The target was a TfoX N-terminal domain-containing protein from Alphaproteobacteria.

Target sequence: MLDASFKDYVIDQLRDVGGAGARAMFGGFGIYKGGVMFGLIADDELYFKVDDSNRPDFEARKSKPFVYEGKGKPIAMSYWRVPDDVLEDTDQLRAWALKAHEVAFKKRTTPAAQPRRRFRATTRARR

Starting minibinder sequence: MAILEKNFKEFKSYKEILKSIAKLSPKEIKAELKELKKKRKKVKPKSEKYDIYEVLIDFAKKVLMEKEKRKKKQ

Predicted complex (target, then binder):
Amino acid sequence: MLDASFKDYVIDQLRDVGGAGARAMFGGFGIYKGGVMFGLIADDELYFKVDDSNRPDFEARKSKPFVYEGKGKPIAMSYWRVPDDVLEDTDQLRAWALKAHEVAFKKRTTPAAQPRRRFRATTRARR
Amino acid sequence: MAILEKNFKEFKSYKEILKSIAKLSPKEIKAELKELKKKRKKVKPKSEKYDIYEVLIDFAKKVLMEKEKRKKKQ
Repeated sequence: MLDASFKDYVIDQLRDVGGAGARAMFGGFGIYKGGVMFGLIADDELYFKVDDSNRPDFEARKSKPFVYEGKGKPIAMSYWRVPDDVLEDTDQLRAWALKAHEVAFKKRTTPAAQPRRRFRATTRARR
Repeated sequence: MAILEKNFKEFKSYKEILKSIAKLSPKEIKAELKELKKKRKKVKPKSEKYDIYEVLIDFAKKVLMEKEKRKKKQ
């Protein structure tokens, strides 16, 4: 039922990341490193975890987030499509994957590893 | 209580999960998040169940944030 051909390709392209793996989930796959999920595969497209620190990389390539298109406006998830040219270039893919992993790892904050709060300054959307 | 506790293997796609979450009110989503986080604490961090809860929690948070944003802009 679940086709693994694209997943196998993605994992091969991630071979230089070290410890990257996939697990079947929800009709697609979750992509992991060190027990931290930093990507997903849905409908044979690869998505990486995004926050403000790496979103510009995706926007510069005109990438889009994974969206739910219910009856209202689409709702954007925190996973954005990895551009084809990035996926096909193992050096770029490694760099983007490690950033996404860092983003995902931060979200799983270990209290002992938080020396200060985020400056939290006024850079968010509130004006 | 846990509408999202339905057999996780019955969701055939990430979009089915989002469809299920989107049917809930903000109050219901908050209750689901509380239960999901509680259940996540009880499973091993490197387990399939932990990752399932992580996805559900992440998706539910995004849907909740958007529903609350739309409410305030109305």

All structures and outcomes were computational predictions, and none was confirmed by experiment.

The first candidate, K19F/F59L, was a far poorer predicted binder than the starting design, which remained the baseline. Binder Lys19 in helix 1 had rested against target Tyr68, and binder Phe59 in helix 3 against target Phe66, Met77 and Tyr79. The candidate could not be placed reliably on the target. Leucine may have filled that hydrophobic site less well, but the two effects could not be separated.

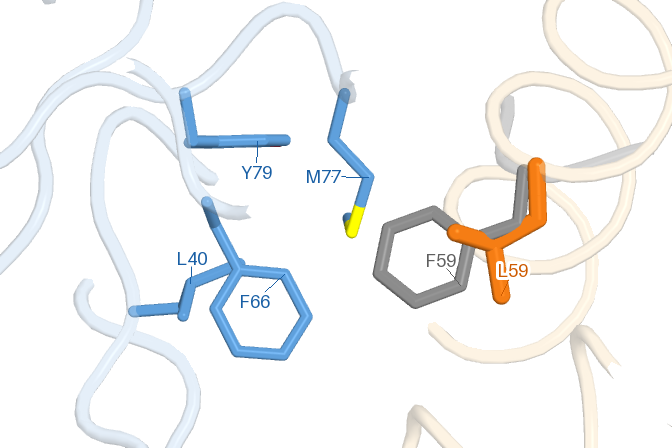
F59L is shown with the old side chain in gray, the new one in orange and target Leu40, Phe66, Met77 and Tyr79 in blue. Only one of the repeated predictions is pictured each time, with dashes for its possible hydrogen bonds; a bond that most other predictions lack is treated as absent in the text.

Y14F was predicted to strengthen binding and became the baseline. In helix 1, binder Tyr14 had sat among target Met25, Phe26, Leu40, Ala42 and Phe66, hydrogen-bonding to the backbone of target Phe29. Phenylalanine gave up that bond and the Ala42 contact but added packing against target Gly28 and Phe29, while binder Lys62 lost touch with target Ser78. This largely nonpolar pocket probably accommodated the ring better without its hydroxyl.

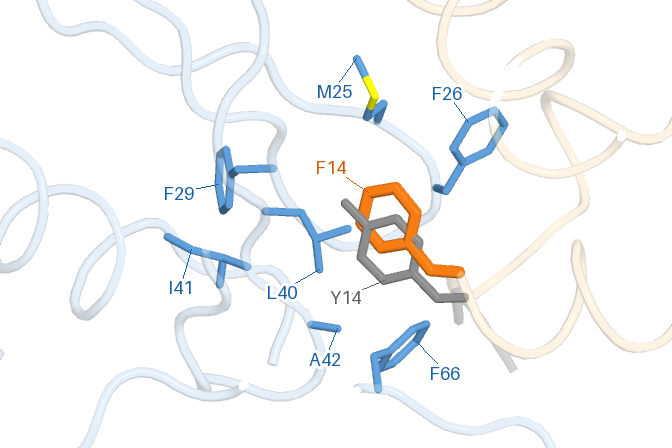
Y14F is shown among target Met25, Phe26, Phe29, Leu40, Ala42 and Phe66.

I52W/F59Y greatly underperformed the new baseline in silico and was discarded. Binder Ile52 and Phe59, both in helix 3, had contacted target Phe26 and Met77, respectively. Both replacements were larger and may have crowded the interface, although no dependable complex emerged to show this.

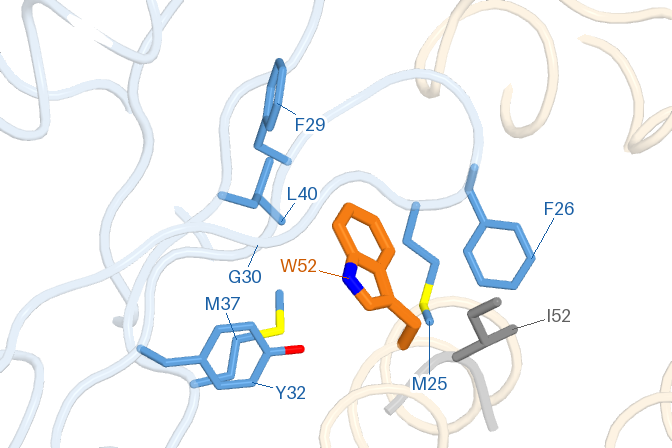
I52W is shown near target Met25, Phe26, Tyr32 and Met37.

A22S/D58E gave a better predicted binder, and both mutations were carried forward. In helix 1, binder Ser22 touched target Tyr68 as alanine had. In helix 3, binder Glu58 kept the aspartate's salt bridge to target Lys49 and added a hydrogen bond and packing with target Tyr79. The longer reach of glutamate was a plausible cause, though neither mutation was tested alone.

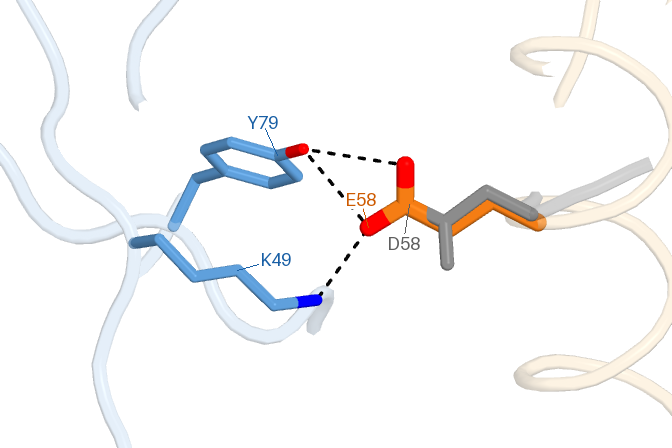
D58E is shown beside target Lys49 and Tyr79.

V55W/E58Y was predicted to impair binding severely, so the baseline stood. Binder Val55 had fitted against target Phe26 and Met37, and binder Glu58 had engaged target Lys49 and Tyr79. The candidate's placement was uncertain, but tryptophan may have been too bulky for the valine's site, and tyrosine lacked the charge needed for a salt bridge.

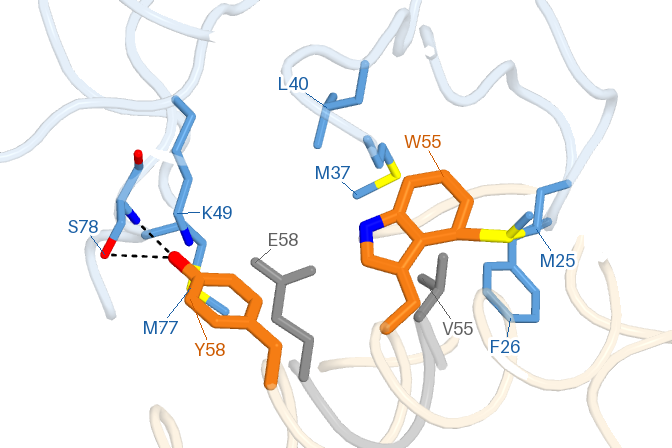
V55W/E58Y is shown with target Met25, Phe26, Met37, Lys49 and Met77.

K19W/F59L fell far below the baseline in silico and was dropped. It replaced the binder lysine lying against target Tyr68 and the binder phenylalanine lying against target Met77, and yielded no trustworthy complex. Like the first candidate, it combined an aromatic residue at 19 with leucine at 59, so the responsible position stayed unresolved.

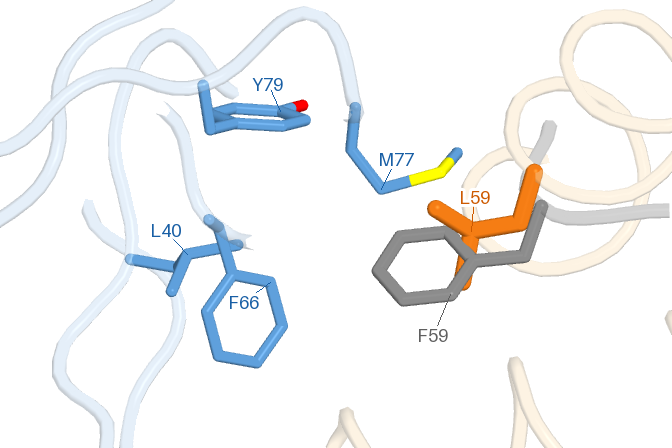
F59L is shown near target Leu40, Phe66, Met77 and Tyr79.

With F14W/F59V, predicted binding weakened sharply, and neither mutation was kept. Binder Phe14 had occupied the pocket lined by target Met25, Phe26, Leu40 and Phe66, while binder Phe59 had met target Met77. Tryptophan may have overfilled one site, or valine underfilled the other, but the modelled arrangement was too uncertain to tell.

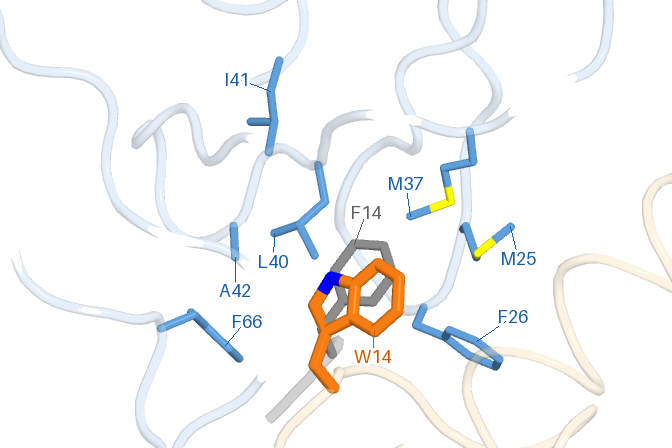
F14W is shown among target Met25, Phe26, Met37, Leu40 and Phe66.

F11L/F14I was a much poorer predicted binder and was set aside. Binder Phe11, in the loop before helix 1, and binder Phe14 had both leaned on target Phe26. No reliable binding mode was found. Exchanging two flat rings for smaller, branched side chains presumably reduced the packing around that target residue.

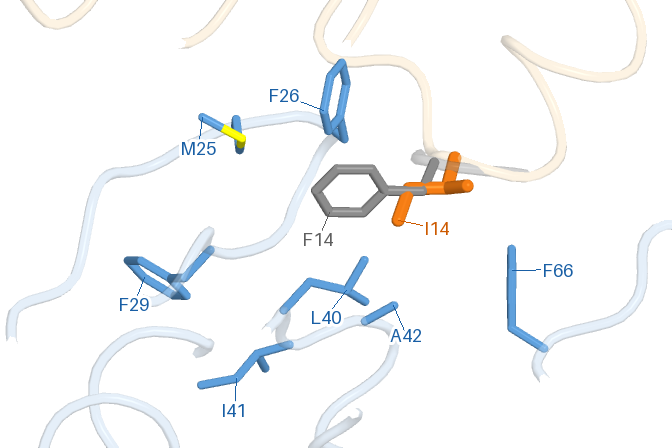
F14I is shown among target Met25, Phe26, Phe29, Leu40 and Phe66.

K19Y/R70Y underperformed by a wide margin in silico, leaving the baseline unchanged. Binder Tyr19 preserved the contact with target Tyr68. In helix 3, binder Arg70 had lain against target Lys73 and hydrogen-bonded to the backbone of Lys73 and Pro74, whereas Tyr70 made no consistent contact. Binder Phe14 also lost touch with target Phe29. Complete disengagement of position 70 may have contributed, but an effect of K19Y could not be excluded.

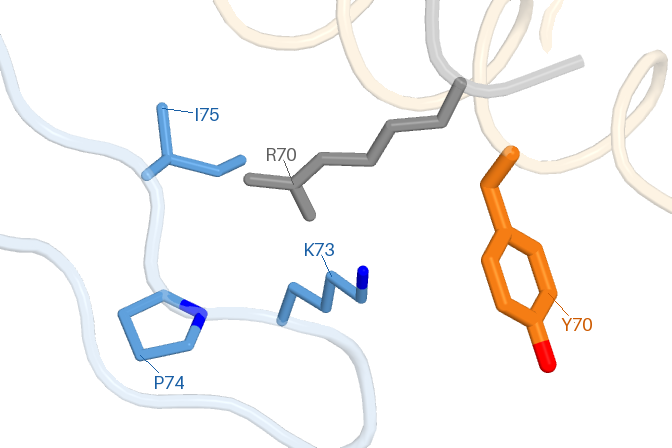
R70Y is shown beside target Lys73, Pro74 and Ile75.

K62E/E66Q, in helix 3, was predicted to improve binding and became the baseline. Binder Lys62 had touched target Ala76 and Met77. Glu62 kept the Met77 contact, formed a salt bridge with target Lys49 and hydrogen-bonded to both the backbone and side chain of target Ser78. Binder Glu66 had only grazed target Ile75, whereas Gln66 hydrogen-bonded to the backbone of target Ala76. Together, the better charge match and new bonds probably outweighed the lost contact between binder Ser22 and target Tyr68.

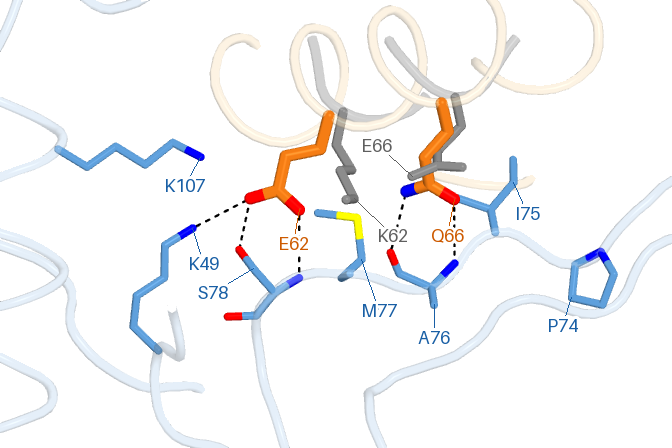
K62E/E66Q is shown with target Lys49, Ile75, Ala76, Met77 and Ser78.

E58K/F59Y was predicted to weaken binding greatly and was rejected. Binder Glu58 had paired with target Lys49 and bonded to target Tyr79, while binder Phe59 had contacted target Met77. No credible complex was obtained. Lysine at 58 would be expected to repel Lys49, although the added hydroxyl at 59 may also have been costly.

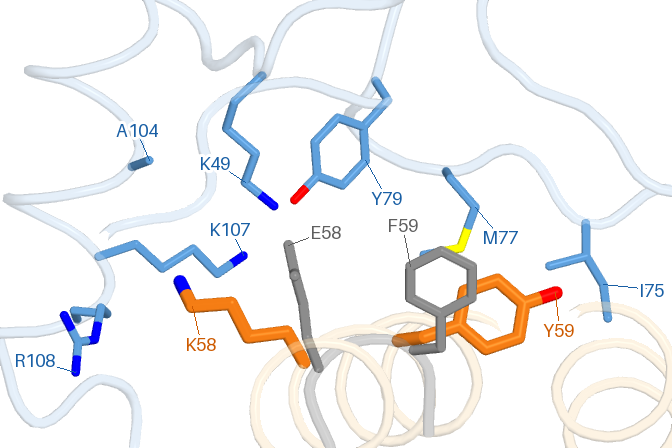
E58K/F59Y is laid onto the earlier design's pose, near target Lys49, Met77, Tyr79 and Lys107.

F8A/E48D left predicted binding essentially unchanged and was not adopted. Binder loop position 8 only brushed target Phe26 with either side chain, and neither acid at binder position 48 in helix 3 engaged the target consistently. Both positions appeared peripheral.

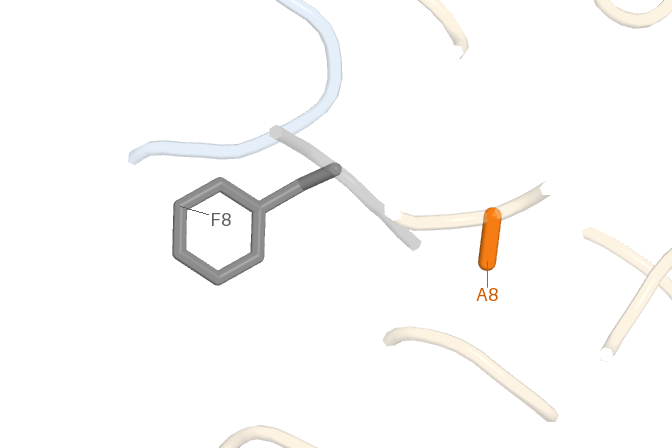
F8A is shown with the old binder laid onto the new pose and no target residue close enough to be drawn.

K12G/R70W performed on a par with the baseline in silico and was not carried forward. Binder loop position 12 stayed at the fringe of target Phe26 and Gly27. Binder Trp70 lost the arginine's backbone hydrogen bonds but lay against target Lys73 and Ile75. Elsewhere, binder Lys15 and Ser22 gained contact with target Tyr68, and the backbone of binder Lys46 bonded to target Arg23. These gains may have offset the lost bonds.

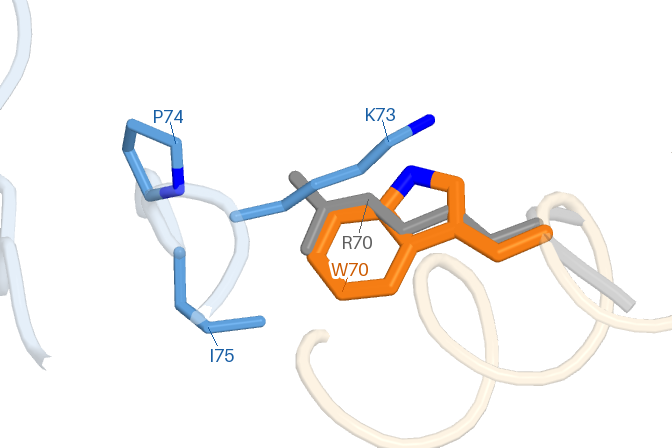
R70W is shown beside target Lys73, Pro74 and Ile75.

F14T produced a far poorer predicted binder, and phenylalanine was retained. Binder Thr14 still touched target Phe66 and made a backbone-to-backbone hydrogen bond with target Phe26, but the ring's packing against target Met25, Phe26, Gly28, Phe29 and Leu40 was gone. Binder Ile52 also lost target Phe26, binder Lys19 moved from target Tyr68 to a salt bridge with target Glu69, and binder Val63 shifted from target Ile75 to Tyr68. The small, polar side chain apparently underfilled the pocket and let the interface slip.

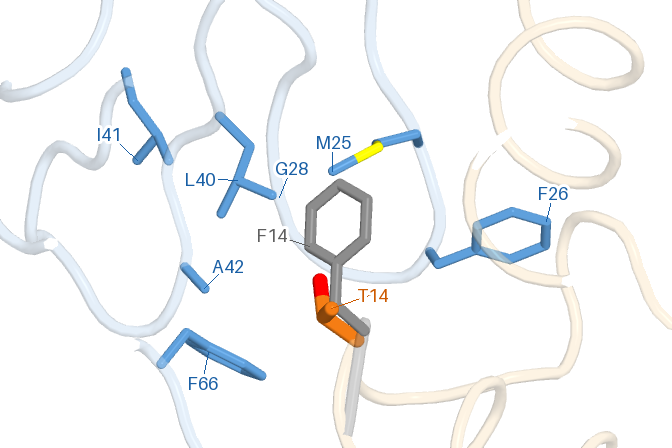
F14T is shown among target Met25, Phe26, Gly28, Leu40 and Phe66.

D51L made no appreciable difference to predicted binding, and the baseline stood. In helix 3, binder Leu51 kept the aspartate's contacts with target Arg23 and Tyr32 but lost its salt bridge to Arg23. Nonpolar packing may have compensated, or the bridge may have contributed little.

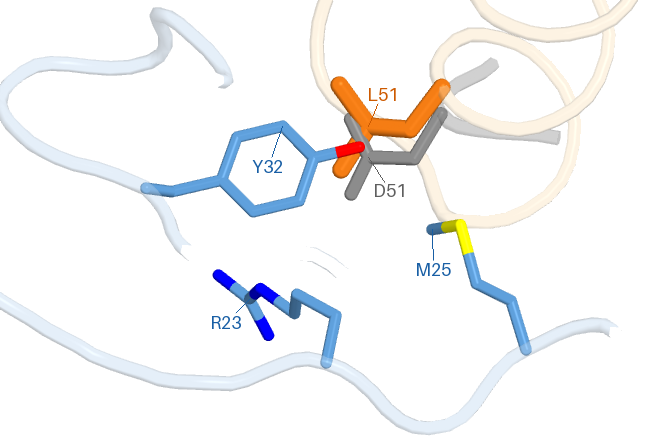
D51L is shown beside target Arg23, Met25 and Tyr32.

E48D/D51L roughly matched the baseline in silico and was not kept. Binder Leu51 again touched target Arg23 and Tyr32, while binder Asp48, at a previously unengaged position, took over the salt bridge to Arg23. Restoring the bridge brought no evident gain, suggesting that this charge pair was a minor contributor.

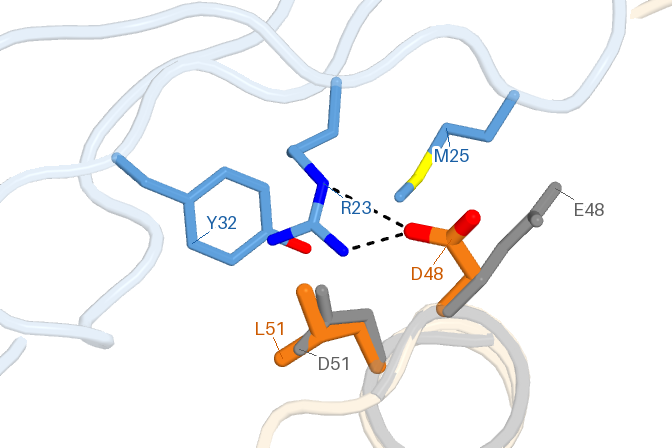
E48D/D51L is shown beside target Arg23, Met25 and Tyr32.

The best design overall carried Y14F/A22S/D58E/K62E/E66Q. It was a far better predicted binder than the starting design, and its interface was modelled with confidence.

Final sequence: MAILEKNFKEFKSFKEILKSISKLSPKEIKAELKELKKKRKKVKPKSEKYDIYEVLIEFAKEVLMQKEKRKKKQ

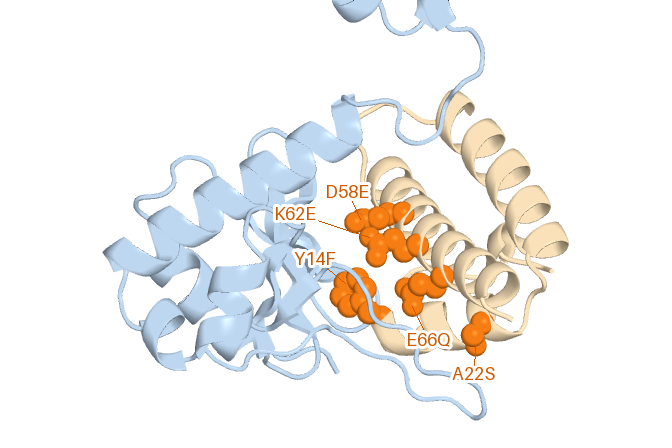
The whole final complex is shown with the target in pale blue, the binder in pale orange and the side chains that differ from the start as orange spheres.

The predictions favored a binder with a closely fitted hydrophobic center. Binder position 14 preferred phenylalanine, which outperformed tyrosine and far outperformed threonine in the pocket around target Met25, Phe26, Leu40 and Phe66. Binder Phe11, Ile17, Ile52, Val55 and Leu56 surrounded target Phe26, and binder Leu18 and Phe59 covered target Met77. Beside this center, the favored arrangement was polar: glutamates at binder positions 58 and 62 paired with target Lys49 and bonded to target Tyr79 and Ser78, and binder Gln66 reached the backbone of target Ala76. Each of these three arrived in a double mutation, so their individual contributions remained uncertain.

The predictions argued against a small polar residue at binder position 14. On the weaker evidence of paired mutations, they also disfavored tryptophan or isoleucine there, aromatics at 19, tryptophan at 52 or 55, loss of the acid at 58, and the replacements tried for Phe11 and Phe59. Binder position 70 appeared to need a side chain that stayed in contact with the loop around target Lys73, as arginine and tryptophan did. Binder positions 8, 12, 48 and 51 tolerated the mutations tried, with no predicted gain.